# Interface edits in a minibinder against a bacterial nucleotidyltransferase

The binder covers one helix of a bacterial nucleotidyltransferase, along with a neighbouring strand. On this surface, exposed hydrophobic side chains lie beside a group of basic residues.

Target sequence: MERDEALKILSEHKAEFREKHGVKSIAIFGSTARDEARPDSDVDILVEFEPNAEIGLFEFVRFKRRLERTLNCQVDLTTTGGLVPQLRDRILEEAHYAR

Starting binder, 78 residues: MSALEEAIAEFVEDAVEAIGSVEEIKRAVRKFLASPSRRTRRRLLKEFGLEKKERRFFMRMSLEDFKGDMRKILKFLN

Predicted structure:
Amino acid sequence: MERDEALKILSEHKAEFREKHGVKSIAIFGSTARDEARPDSDVDILVEFEPNAEIGLFEFVRFKRRLERTLNCQVDLTTTGGLVPQLRDRILEEAHYAR
Amino acid sequence: MSALEEAIAEFVEDAVEAIGSVEEIKRAVRKFLASPSRRTRRRLLKEFGLEKKERRFFMRMSLEDFKGDMRKILKFLN
């Protein structure tokens, strides 16, 4: 999936993501962000949830599935707090945020 | 049906595909709850079919919050 296409789709759904899933911010990183994705690549998505959102196991998986249906491809969903420290700076530098 | 119950139902459908049956889900969850630990949590998440990146998120949950979610699964399946 192309980077700018993915960002457009995420931006179009941002209000729903906030209202129904407690999403504060959402970005693309990895091969999709670098425009190096293969046709069968997963889309790497970085999400930050609202501080008062109570996102447990079920809500996280439900949002991941919603993203996969919305983008029509597989998604690797990561939170900011879930970033491996050794990769954090690189991922945050390459991230492209949906507006 | 509540938004939480819908989320649990969707999760259970995926877990059935990975673990095999509702009865195996119940058994696996009960086994974890009988001896909750970091190791048994990670094993249960693998059995649910969750990928490594997804498991990291759930391993950062408090143990009590994770146990609460597992009890919600059992309640839903009764």

In the starting model, binder helices 1, 4 and 5 surround a hydrophobic patch formed by target L57, F58, F60 and V61, while acidic binder residues pair with target R62, K64 and R65. All structures and binding effects are computed, and none is measured. Each edit is made on, and compared with, the working design, meaning the best variant so far.

## 1. F11W

Binder F11, in helix 1, rests against target L57, F58 and V61. Introducing F11W brings a decline in predicted binding. The variant has no reliable modelled pose, so contacts cannot explain the result, and F11 stays.

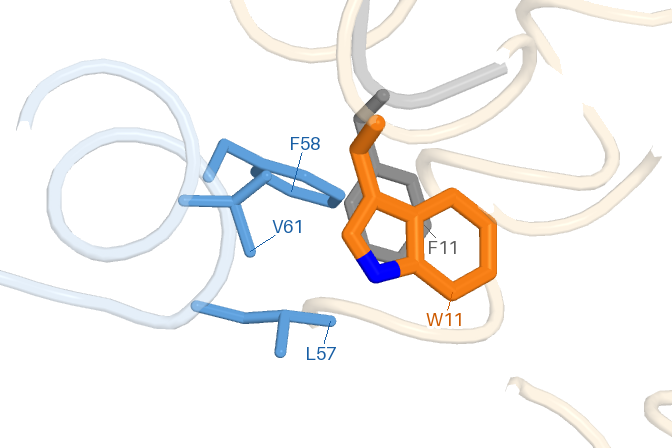
Binder edit F11W, with the old side chain in gray, the new one in orange and target L57, F58 and V61 in blue. Each close-up shows one of several predicted models, with close polar atoms joined by dashes; the text follows the consensus of the predictions, so the two can differ.

## 2. D69M

Binder D69, in helix 5, hydrogen-bonds to the backbone of target L57 and touches target F58. The D69M variant is predicted to perform far worse than the working design. It cannot be placed on the target with confidence, but methionine lacks the carboxylate that probably anchors this helix.

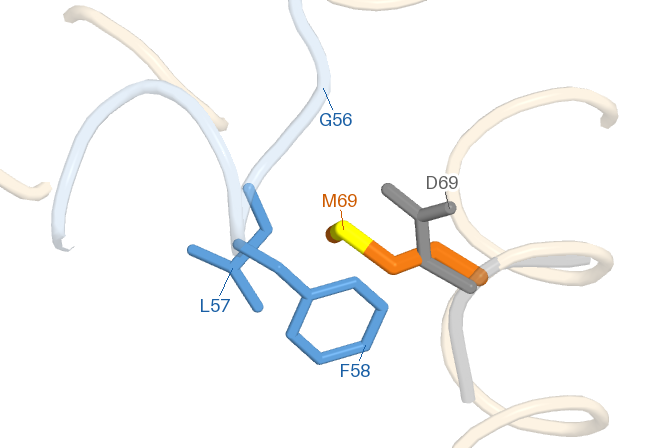
D69M laid onto the earlier design's pose, beside target G56, L57 and F58.

## 3. I73L

Binder I73, also in helix 5, lies against target F58. For predicted binding, I73L is highly beneficial, and it enters the working design. Leucine keeps the same partner, while binder F66 gains contact with target L57 and binder K72 leaves target F58. Moving the side chain's branch point outward may improve the fit to the ring, and leucine generally suits helices better.

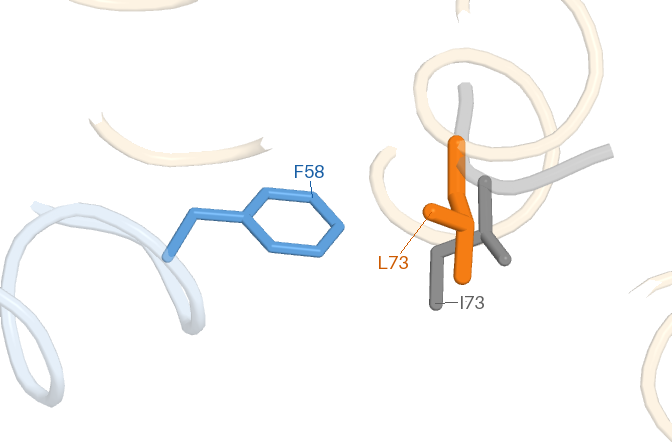
I73L beside target F58.

## 4. K53S

In the working design, binder K53 of helix 4 forms a salt bridge with target D76. Computed binding after K53S is reduced, so lysine stays. Serine still touches D76, and binder E51 and R56 gain salt bridges to target K64 and D76, respectively. These gains may not offset the lost lysine pairing and the loss of helix 1 contacts with target V61 and R62.

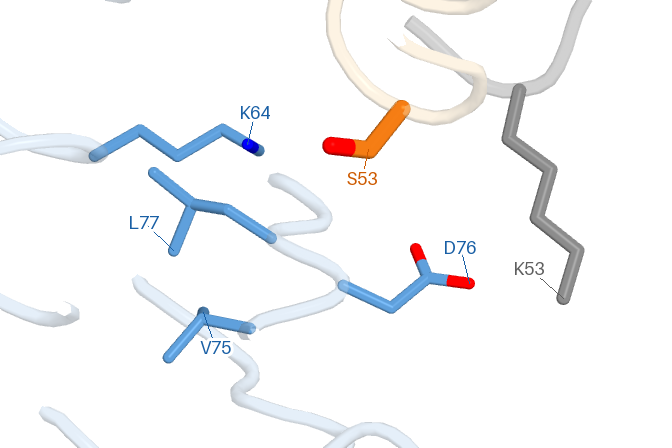
K53S with target K64, V75, D76 and L77.

## 5. E10F

Binder E10, in helix 1, lies along target R62 and forms a salt bridge with it. Introducing E10F causes a large decline in predicted binding. The ring rests on target R65 instead, and binder E54 loses its bridge to target K64. A new pairing of binder E13 with R65 apparently cannot replace the lost charge complementarity.

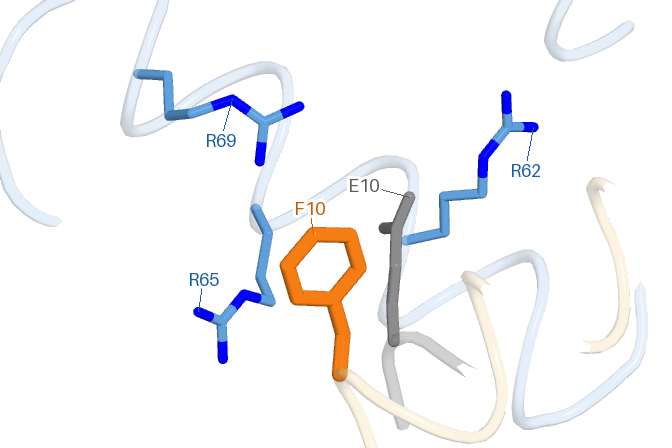
E10F with target R62, R65 and R69.

## 6. F58G

The binder's own F58, in helix 4, contacts target L57, F60 and V61. The F58G variant is predicted to perform better than the working design and replaces it. The glycine backbone hydrogen-bonds with target T79, and binder L50, F57 and M59 gain contacts with target V61, L57 and I55, respectively. Some contacts disappear, including the bridge from binder K53 to target D76. Removing the ring probably lets helix 4 settle closer to the target.

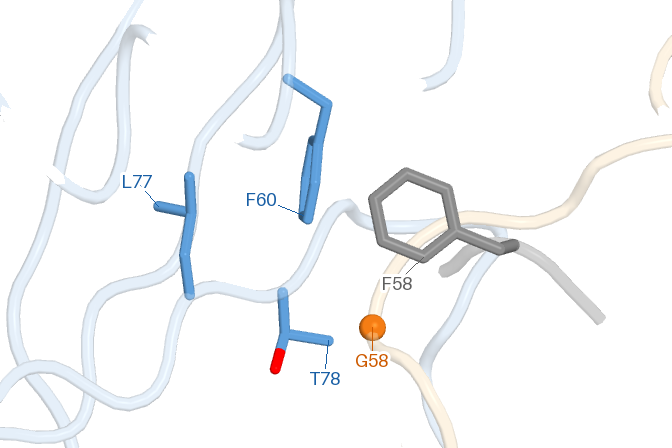
F58G with target F60, L77 and T78, the old binder laid onto the new pose.

## 7. G58L

Binder G58 meets target T79 through its backbone. In the predictions, G58L is strongly detrimental. Leucine reaches target L57, but the binder shifts, losing these hydrogen bonds and the packing gained in step 6. This supports the inference that bulk here obstructs the neighbouring residues, and glycine is retained.

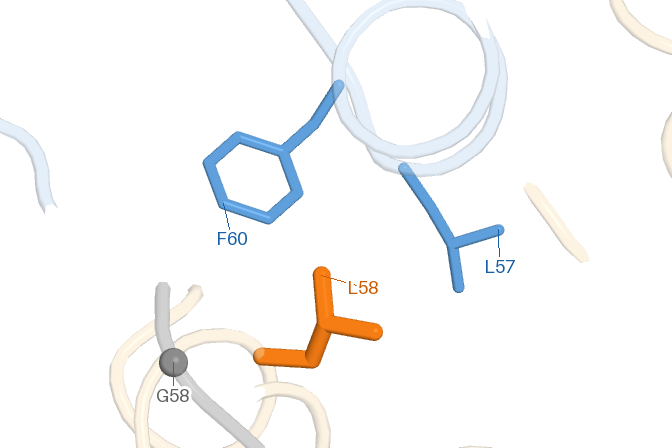
G58L with target L57 and F60, the old binder laid onto the new pose.

## 8. E6K

Binder E6, in helix 1, forms a salt bridge with target R62. Modelled binding after E6K is essentially unchanged, and E6 stays. Lysine only grazes R62, and binder A7 loses contact with that arginine. The bridge seems dispensable, perhaps because binder E10 also pairs with R62.

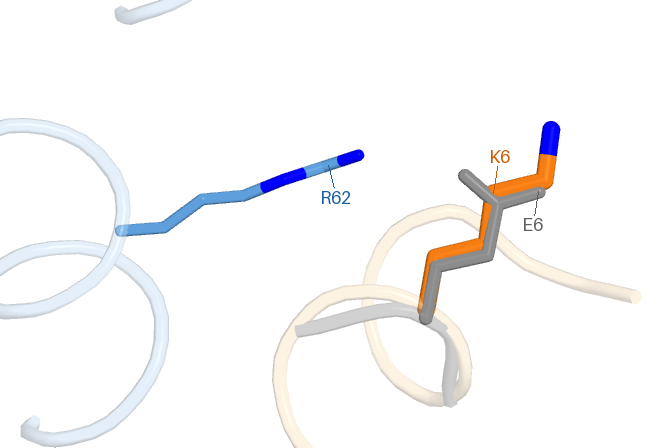
E6K beside target R62.

## 9. K53S

With F58G in place, binder K53 has no stable contact with the target. Introducing K53S now improves predicted binding, and the edit is carried forward.

Serine sits against target D76 and L77 in a shifted pose. Binder L45 and L50 reach target L57 and binder E51 pairs with target K64, while the bond between the backbones of binder G58 and target T79 is among the contacts lost. Unlike in step 4, lysine has no salt bridge to give up, which may explain the opposite outcome.

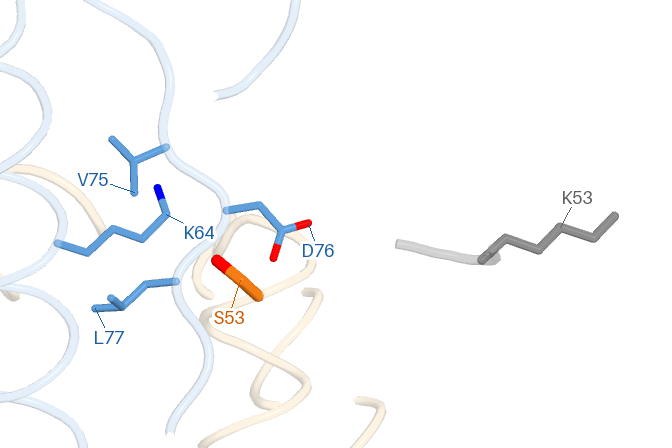
K53S with target K64, V75, D76 and L77, the old binder laid onto the new pose.

## 10. F57Y

Binder F57, in helix 4, nestles among target I55, G56, L57, F60 and T79. The F57Y variant is computed to perform worse than the working design. Tyrosine only brushes target T78 and G82, and binder R56 loses its hydrogen bond to the backbone of target L77. The site probably cannot accommodate the added hydroxyl.

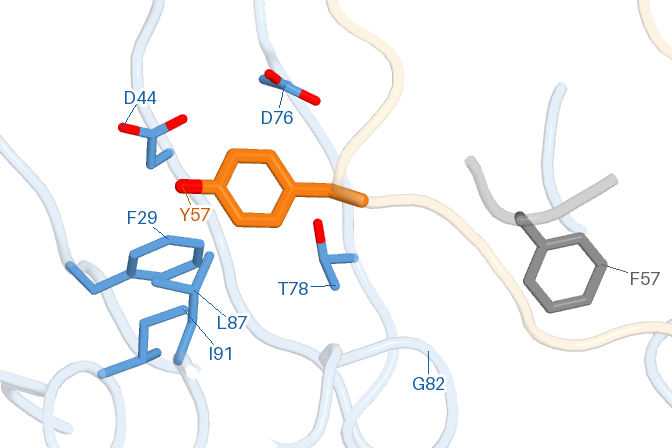
F57Y with target residues including D76, T78 and G82, the old binder laid onto the new pose.

## 11. L4M

Binder L4, early in helix 1, makes only glancing contact with target F58 and E59. As far as predicted binding goes, L4M is detrimental. Methionine lies against target E59, and binder R56 again loses its bond to target L77. The local contacts offer no clear explanation.

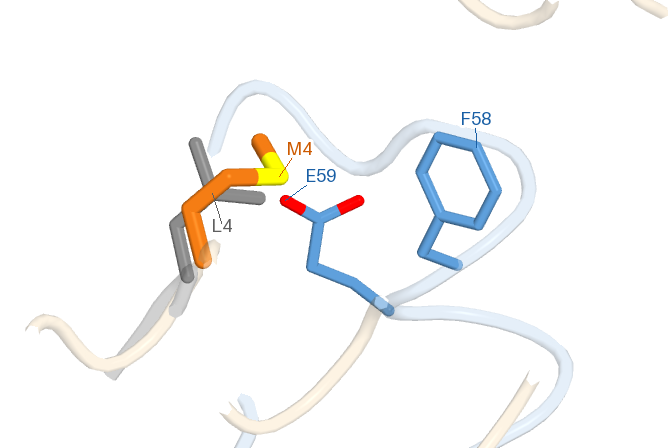
L4M beside target F58 and E59.

## 12. F11I

Binder F11 still spans target L57, F58 and V61. Expected binding after F11I is sharply reduced. Isoleucine keeps target F58 and V61 but misses L57, and the pose shifts, separating binder L50 from target L57 and binder E51 from target K64. A shorter, branched side chain apparently supports this arrangement less well than an aromatic ring.

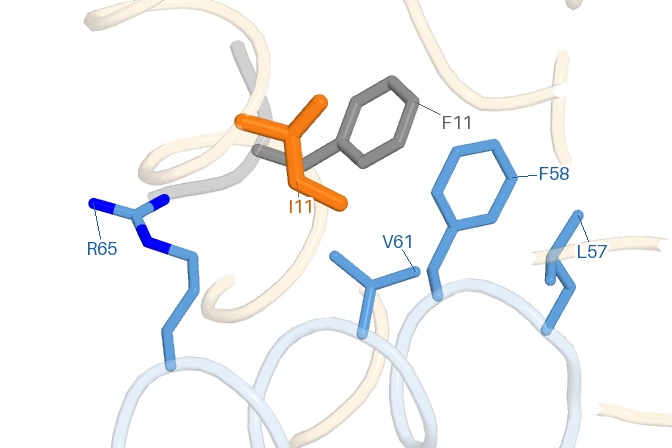
F11I with target L57, F58, V61 and R65.

## 13. F11W

The edit from step 1 returns on a design carrying K53S+F58G+I73L, where binder F11 has the same hydrophobic partners. Introducing F11W produces no appreciable shift in predicted binding, and F11 stays. Tryptophan contacts only target F58, while binder A7 gains target E59. The altered pose may tolerate a larger ring better than the starting pose does.

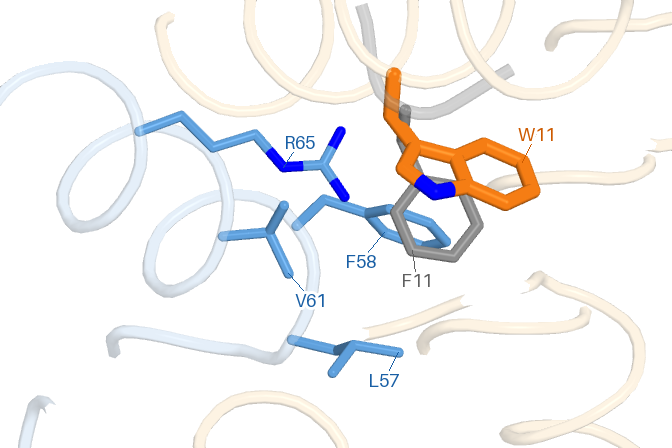
F11W with target L57, F58, V61 and R65.

## 14. E51Q

Binder E51, in a loop, pairs with target K64 but also sits near the negatively charged target E68. The E51Q variant is predicted to perform on par with the working design and is not adopted. Glutamine hydrogen-bonds to K64, so weaker attraction and relief from repulsion plausibly cancel.

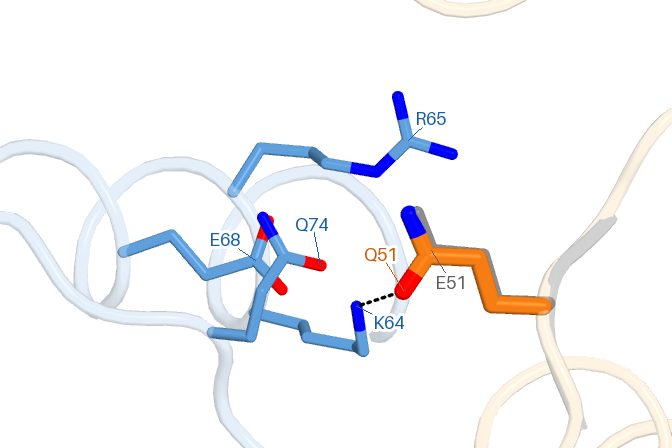
E51Q with target K64, R65, E68 and Q74.

## 15. E54W

Binder E54, in helix 4, lies against target V61 and K64 and forms salt bridges with target K64 and R65. For modelled binding, E54W is strongly detrimental. Tryptophan scarcely reaches target L57, and the binder shifts, drawing its L45 and L50 away from that residue. Lost charge pairing and added bulk probably both contribute.

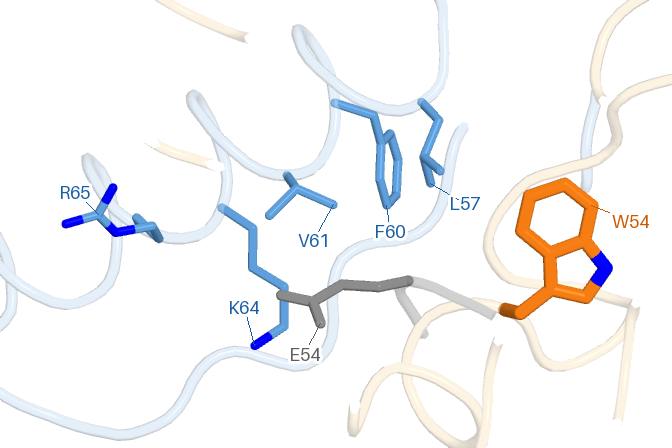
E54W with target L57, F60, V61, K64 and R65.

## 16. A7W

Binder A7, in helix 1, fits against target F58 and R62. Predicted binding after A7W is greatly reduced. Tryptophan contacts target E59 and R62, while binder E10 loses its packing against R62. Binder L45 and E51 also lose their respective contacts with target L57 and K64, suggesting that the large ring disturbs the fit well beyond helix 1.

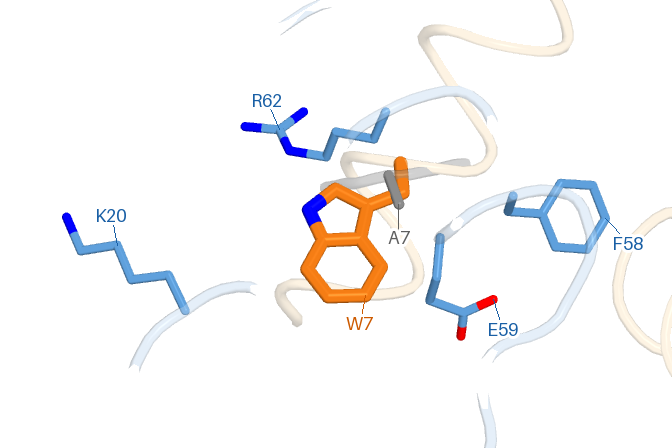
A7W with target K20, F58, E59 and R62.

## The resulting design and the target's preferences

The best design overall is K53S+F58G+I73L, from step 9. It is predicted to bind far better than the starting binder, and its interface is modelled with confidence.

Final sequence: MSALEEAIAEFVEDAVEAIGSVEEIKRAVRKFLASPSRRTRRRLLKEFGLEKSERRFGMRMSLEDFKGDMRKLLKFLN

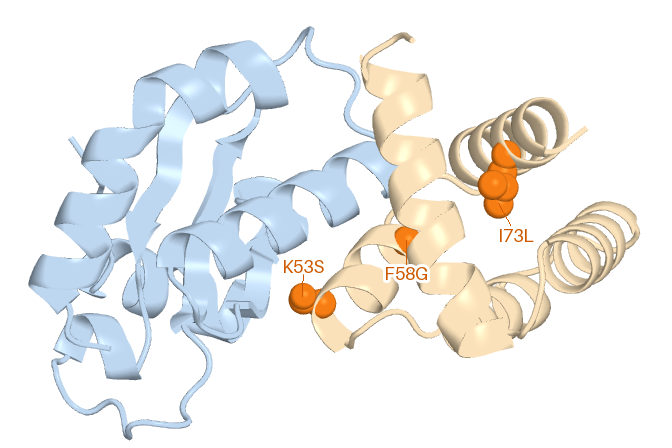
The whole final complex, with the target in pale blue, the binder in pale orange and the side chains changed by K53S+F58G+I73L as orange spheres.

The predictions favor close hydrophobic coverage of target L57, F58, F60 and V61. On the binder, this means an aromatic ring at position 11, most consistently phenylalanine, together with phenylalanine at 57 and leucine at 73. Shape matters within this group, since isoleucine at 11 or 73 and tyrosine at 57 all fare worse.

Around that core, they favor binder carboxylates at 10 and 54, facing target R62, K64 and R65, and at 69, facing the backbone of target L57. The hydrophobic replacements tried at these positions carry large predicted penalties, whereas the charges at binder positions 6 and 51 appear less important.

They also favor small residues where the binder approaches the target closely: alanine at 7, glycine at 58 and, once that glycine is present, serine at 53. Bulk at binder positions 7 and 58 is best avoided, even where a larger side chain makes target contacts of its own.